Scientist: The surface to be covered is a loop and the following helix near the C-terminus of a zinc finger CGNR domain-containing protein from Bacillales. The binder is a 63-residue minibinder.

The target sequence is: MDSSHFLLGGSPWLNLVNTRHMHNKRIRDVLAEPAAAQQWLNANQLYMAPGASAESEPLRKMIAELIPLRELCQEIVSDLQMRGKLSEDVLASLEKRTESLSIRAALLQTGEKISLTYAGNTDVDHVQYLIIRSIADTLEGYAPQRIRKCEHDECILHFVDTSKSGKRRWCSMEMCGNRHKAAEFYAKKKAKN

The starting design is: NLTEDQLFELYVSSFTIVKANVDDKDEIHEKMDRIFDTLMDALENGDEGVYEKLRAILKEAIQ

This is the structural model for those sequences.
């Protein structure tokens, strides 16, 4: 399983939505397979700050906490696509989850540069913080119309369109765009005949 | 005069070239959209000048 597919959403929260995906006309769930879930976490750089002890929480506990967060992210996508904004219920759920985070301010020194950052007090808090931060960054940076479902009929992936033109239609040209274009090309020839 | 399969083979060949020379996924999408539009026009309106039009787009990807 190619880890580049774990990043097609363009942001960790959309990549979390995309942990459910279509493969060989069947829905697969990355979070249902522990090895794949660990690879997904690694690809998205969802782990504690450097120096975290070997007392990290078990992968199964992390997966169990990611599932309800994924459900919230799915509701956010649905609201943005149907309403152009978060509904009151979804905003309240996001606010409640944000308020429940246990995080601390931390200084990170890279060479001579010092920056302020935040870290979760547990692995679960840290991963949830990073995902919630990615939601906020996306909504600050892009209009809701830029968060889209892939236009290939059998694909269920979502992504943020960061292109200059704002006209990106596919989660991946190789996986979905080329398939759709082949179907369109041959369907057009039939109509012309 | 190119057949529909020959025209779509130009699309597939062009994708191989673009993917090999362009790292930015958004740029890959943009280039392939333009190539597709060129080939749809060739399918609908005739393939005169299609190679020159494709070559121009591919030159941008290689540079």
């Amino acid at each position: 399983m190619d880890s580049s597919h774990f990043l097609l959403g363009g942001s960790p929260w959309l990549n979390l939505v995309n942990t459910r995906h279509m493969h060989n006309k069947r829905i697969r769930d990355v979070l249902a397979e522990p090895a794949a879930a660990q690879q997904w976490l690694n690809a998205n750089q969802l782990y504690m700050a450097p120096g975290a002890s070997a007392e990290s929480e078990p992968l199964r506990k992390m997966i169990a906490e990611l599932i309800p967060l994924r459900e919230l992210c799915q509701e956010i996508v649905s609201d943005l696509q149907m309403r152009g904004k978060l509904s009151e219920d979804v905003l309240a759920s996001l606010e409640k989850r944000t308020e429940s985070l246990s995080i601390r301010a931390a200084l990170l020194q890279t060479g001579e540069k010092i920056s302020l950052t935040y870290a979760g007090n547990t692995d679960v808090d840290h991963v949830q913080y990073l995902i919630i931060r990615s939601i906020a960054d996306t909504l600050e940076g892009y209009a809701p119309q830029r968060i889209r479902k892939c236009e290939h009929d059998e694909c269920i992936l979502h992504f943020v369109d960061t292109s200059k033109s704002g006209k990106r239609r596919w989660c991946s040209m190789e996986m979905c765009g080329n398939r759709h274009k082949a179907a369109e090309f041959y369907a057009k020839k039939k109509a012309k005949n | 005069n190119l057949t529909e399969d020959q025209l779509f083979e130009l699309y597939v060949s062009s994708f191989t070239i673009v993917k090999a020379n362009v790292d930015d996924k958004d740029e890959i999408h943009e280039k392939m959209d333009r190539i597709f539009d060129t080939l749809m026009d060739a399918l609908e309106n005739g393939d005169e000048g299609v190679y020159e039009k494709l070559r121009a787009i591919l030159k941008e990807a290689i540079q």

Colleague: The structures and outcomes all come from prediction, so they are plausible estimates rather than measurements.

Scientist: What does L to F at position 43 do, in the binder's second helix?

Colleague: That variant ranks lower than the start. The leucine rests against target F185, K188 and K189, and its backbone hydrogen-bonds to K192. With phenylalanine, no reliable pose emerges, perhaps because the rigid ring fits poorly there.

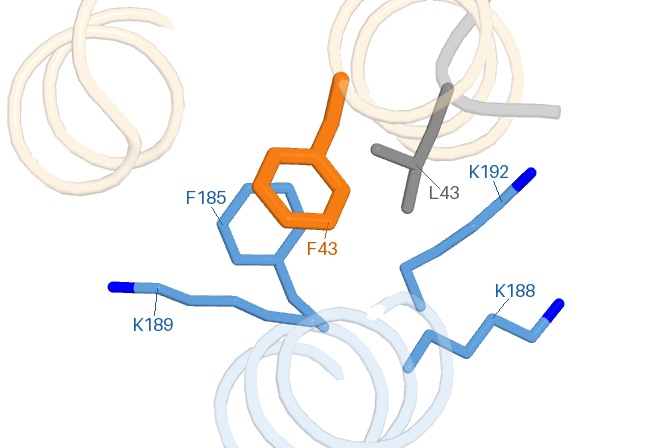
L to F at position 43, with the old side chain gray, the new one orange, and target F185, K188, K189 and K192 blue. In every panel, a dashed line is a polar contact in that particular model; the text counts only contacts that most of the models share.

Scientist: What about F to L at position 15, D to S at 26 and N to M at 45?

Colleague: This is expected to be a weaker binder. Binder F15 lies against target M173 and E174, binder D26 forms a salt bridge with target R168, and binder N45 has no lasting contact. The variant's placement is uncertain, and losing either the ring or the charge could be responsible.

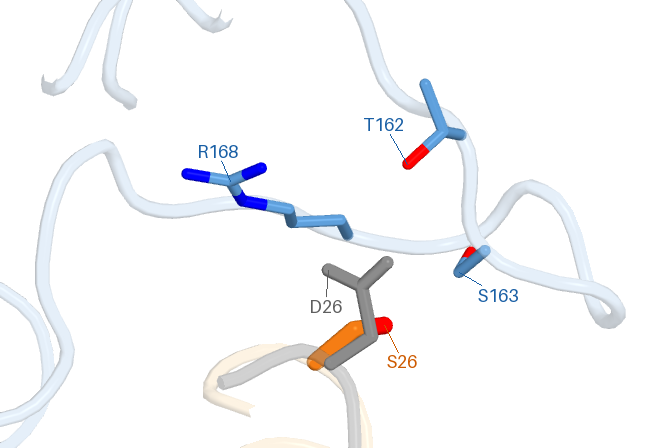
D to S at position 26, overlaid on the earlier pose, with target T162, S163 and R168.

Scientist: And E to H at position 4, Y to R at 11 and L to Q at 39?

Colleague: It ranks lower. Originally, binder E4 touches target Y186 and K189, binder Y11 sits against target N178 and K181, and binder L39 grazes target F185. The variant has no convincing pose, and the mutations' effects cannot be separated.

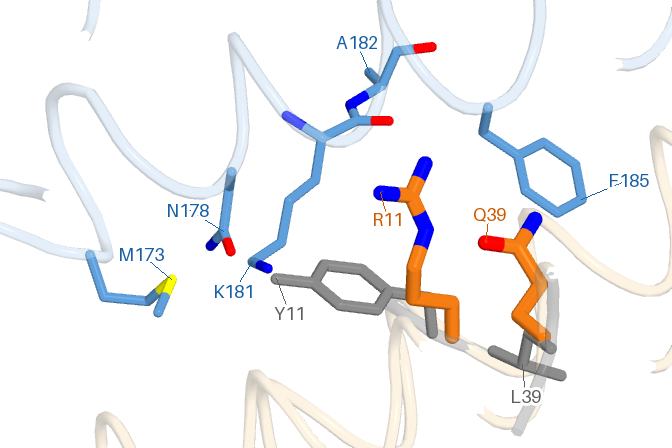
Y to R at position 11 and L to Q at 39, overlaid on the earlier pose, near target N178, K181 and F185.

Scientist: How about K to Y at position 19, I to M at 28 and D to R at 33?

Colleague: A weaker binder is expected. Binder K19 and D33 form salt bridges with target E174 and K181 respectively, while binder I28 brushes target M173. The new contacts are uncertain, but the variant gives up those charge pairs, and arginine may repel the target lysine.

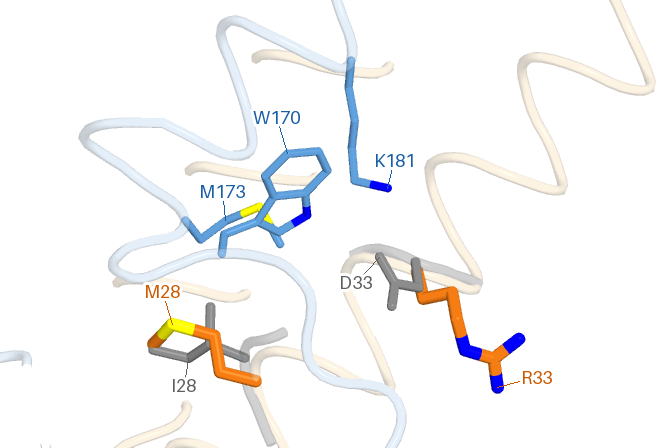
D to R at position 33 and I to M at 28, overlaid on the earlier pose, with target W170, M173 and K181.

Scientist: What happens with just Y to F at position 11?

Colleague: It ranks lower, so the start remains the best design so far. The tyrosine hydrogen-bonds to target N178. Phenylalanine keeps the ring but lacks the hydroxyl, and the variant cannot be placed reliably, suggesting that this bond matters.

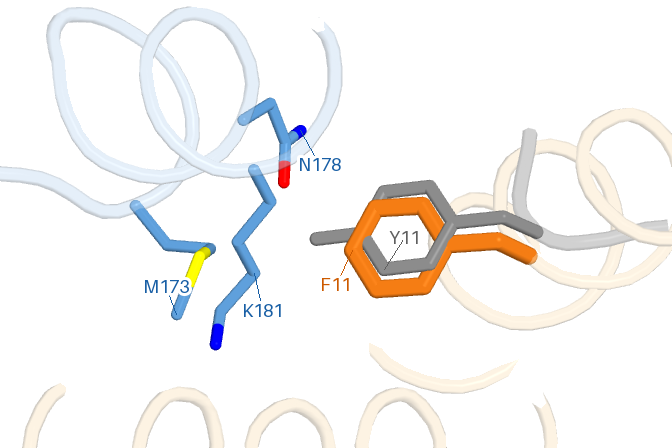
Y to F at position 11, with target M173, N178 and K181.

Scientist: And H to Q at position 29, in the second helix?

Colleague: This ranks higher and is carried forward. Histidine lies against target R168, W170, S172 and M173, bonding to the M173 backbone. Glutamine still touches R168 and M173 but hydrogen-bonds to the backbone of target K167 and R169. Its flexible amide may suit the loop's exposed backbone better.

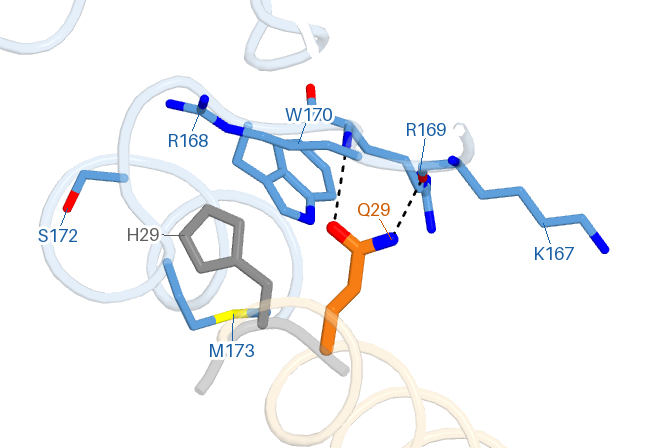
H to Q at position 29, with target K167, R168, R169, W170, S172 and M173.

Scientist: What comes of adding E to D at position 4, K to E at 25 and L to K at 43?

Colleague: The result is expected to be a much stronger binder, and all three mutations stay. Where binder K25 has no steady contact, E25 meets target R168 and S172 and hydrogen-bonds to the M173 backbone. An acid plausibly suits this basic loop. Binder position 4 moves from target Y186 to F185, and binder K43 keeps leucine's contact with F185 while adding a hydrogen bond to its backbone. No single mutation can take the credit.

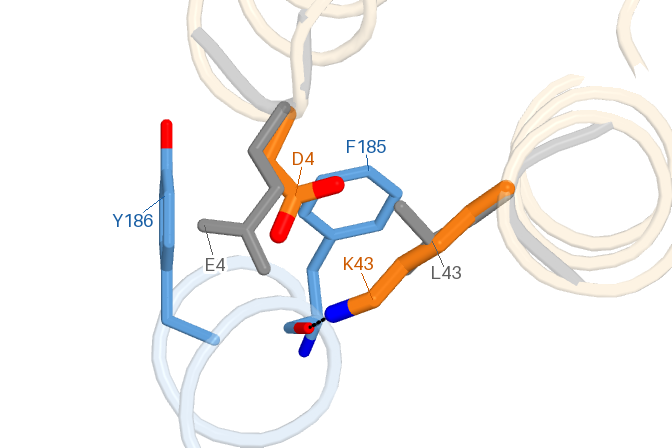
L to K at position 43 and E to D at 4, with the old binder overlaid on the new pose, beside target F185 and Y186.

Scientist: Then E to D at position 25, D to P at 33 and F to L at 36?

Colleague: That ranks far lower than the best design so far, and no dependable pose is found. Aspartate may fall short of the target loop. Proline removes the salt bridge to target K181 and may distort the helix, while leucine replaces a ring lying against target K181, E184 and F185.

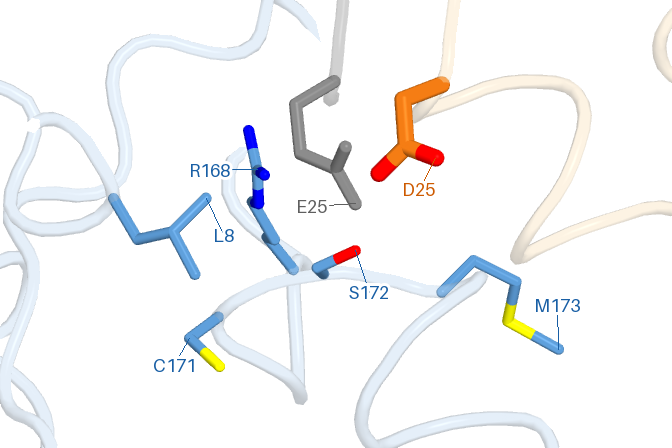
E to D at position 25, near target R168, S172 and M173.

Scientist: What about E to D at position 30 alone?

Colleague: It ranks higher and is kept. Glutamate has no persistent contact there, whereas aspartate hydrogen-bonds to target S165. The shorter side chain probably holds its carboxylate at a better distance from the loop.

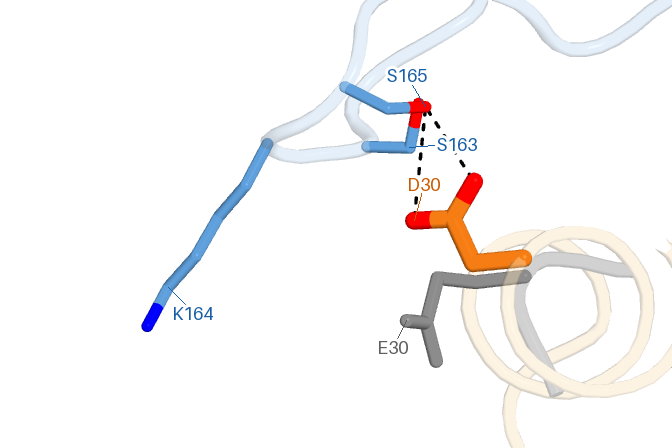
E to D at position 30, with target S163, K164 and S165.

Scientist: And Y to K at position 11, in the first helix?

Colleague: A much weaker binder is expected. Lysine still hydrogen-bonds to target N178, but loses tyrosine's packing against N178 and K181. Binder D4, F8 and F15 lose contacts too. Taken with the phenylalanine variant, this suggests the site needs both ring and hydroxyl.

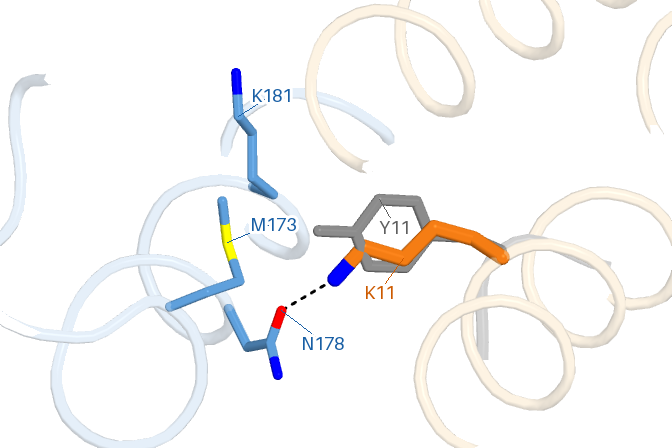
Y to K at position 11, with target M173, N178 and K181.

Scientist: How do F to A at position 15, M to L at 32 and K to R at 43 fare?

Colleague: Together they rank far lower. Binder F15 and M32 both cover target M173, and binder K43 meets target F185. The variant's pose is unresolved. Alanine probably leaves a hydrophobic gap, though the other mutations may contribute.

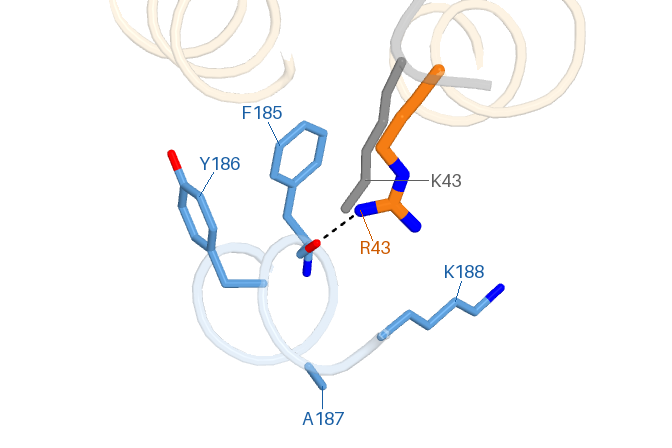
K to R at position 43, with target F185, Y186, A187 and K188.

Scientist: What about F to L at position 8, I to V at 28 and Q to L at 29?

Colleague: This is expected to be a far weaker binder. Binder F8 spans target K181, A182, F185 and Y186, while leucine reaches only A182 and Y186. Binder V28 loses a light touch on target M173, and binder L29 cannot make the hydrogen bond that glutamine now makes to the target W170 backbone. The pose also shifts, breaking the salt bridge to target E174, so the cause may be shared.

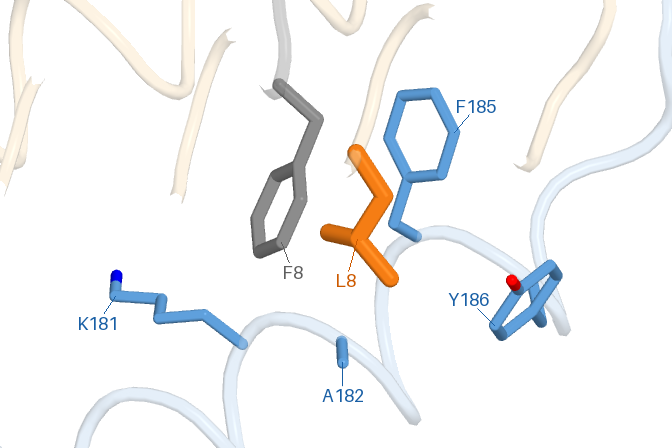
F to L at position 8, with target K181, A182, F185 and Y186.

Scientist: And F to M at position 8 by itself?

Colleague: It ranks lower. Methionine retains target A182, F185 and Y186 but loses K181, and new contacts from binder M40 and K43 do not compensate. The broad ring seems to fill this patch better than a flexible chain.

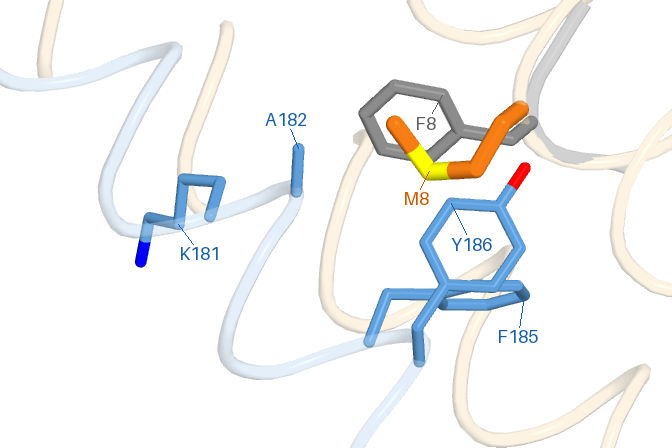
F to M at position 8, with target K181, A182, F185 and Y186.

Scientist: What if Y to K at position 11 comes with I to K at 28 and M to V at 40?

Colleague: The variant ranks far lower, with no trustworthy pose. Losing the tyrosine against target N178 and K181 could be enough, given the result for lysine alone. A charge near target M173 and a shorter side chain at target F185 may add to the cost.

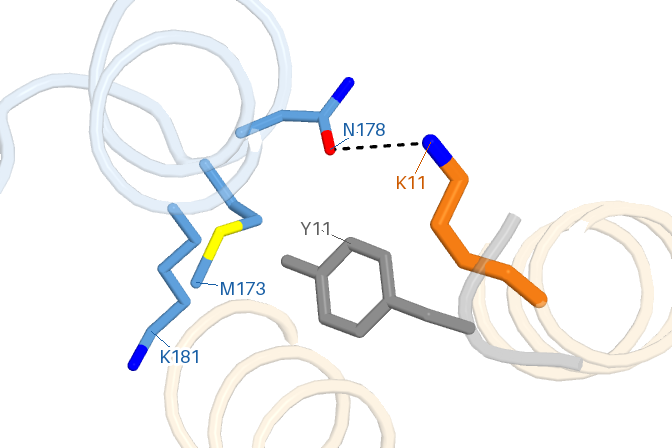
Y to K at position 11, beside target M173, N178 and K181.

Scientist: And D to N at position 24, D to G at 26 and E to D at 27?

Colleague: That is expected to be a stronger binder, and the mutations are kept. In the binder's loop, N24 hydrogen-bonds to target T162 and touches S163, where aspartate has no steady contact. Binder G26 gives up hydrogen bonds to target T162 and S163 and the salt bridge with R168, but also removes a negative charge close to target D161. Binder position 27, previously without a stable contact, skims target S163 and K164. Less repulsion and a relocated hydrogen bond may outweigh the losses, though neither is isolated.

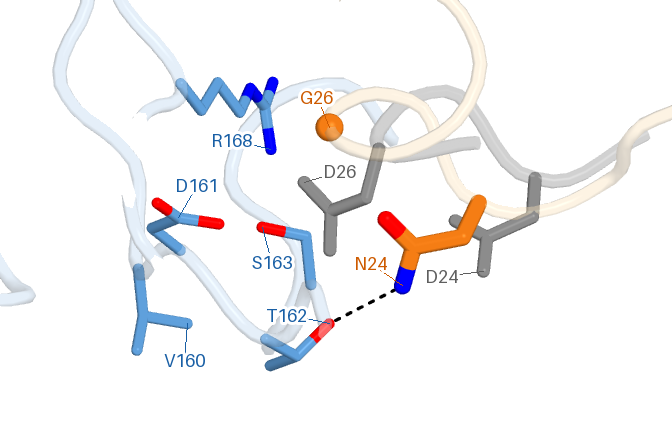
D to G at position 26 and D to N at 24, near target D161, T162, S163 and R168.

Scientist: Which design is best overall?

Colleague: That last one, which carries D4, N24, E25, G26, D27, Q29, D30 and K43. It ranks far higher than the start, and its interface is predicted with confidence.

Its sequence is: NLTDDQLFELYVSSFTIVKANVDNEGDIQDKMDRIFDTLMDAKENGDEGVYEKLRAILKEAIQ

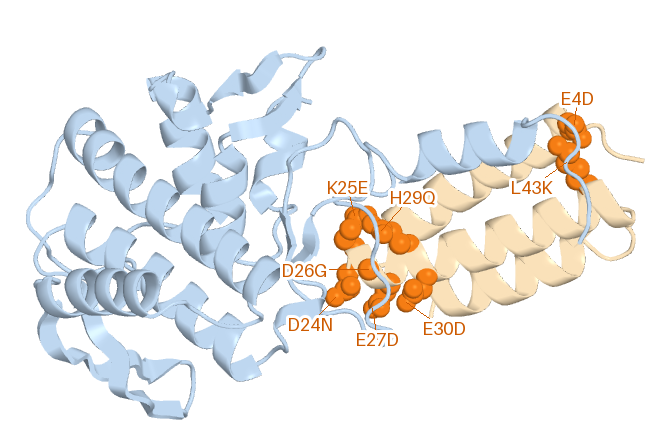
The final complex, with the target pale blue, the binder pale orange and side chains that differ from the start as orange spheres.

Scientist: So what does this target want from a binder?

Colleague: Along the target helix, the predictions favor aromatic side chains: binder F8 and F36 around target K181 and F185, and binder Y11 offering both ring and hydroxyl to target N178. Hydrophobic binder F15 and M32 cover target M173, while binder K19 and D33 pair with target E174 and K181. Of these, only positions 8 and 11 have support from single mutations.

Along the target loop, they favor polar groups with suitable reach: binder Q29 for the backbone, D30 for target S165, and probably binder N24 and E25. They disfavor replacing the binder's aromatics at 8 or 11 and placing phenylalanine at 43. Less certainly, they argue against uncovering target M173, breaking the charge pairs at binder 19 and 33, or putting proline in the second helix.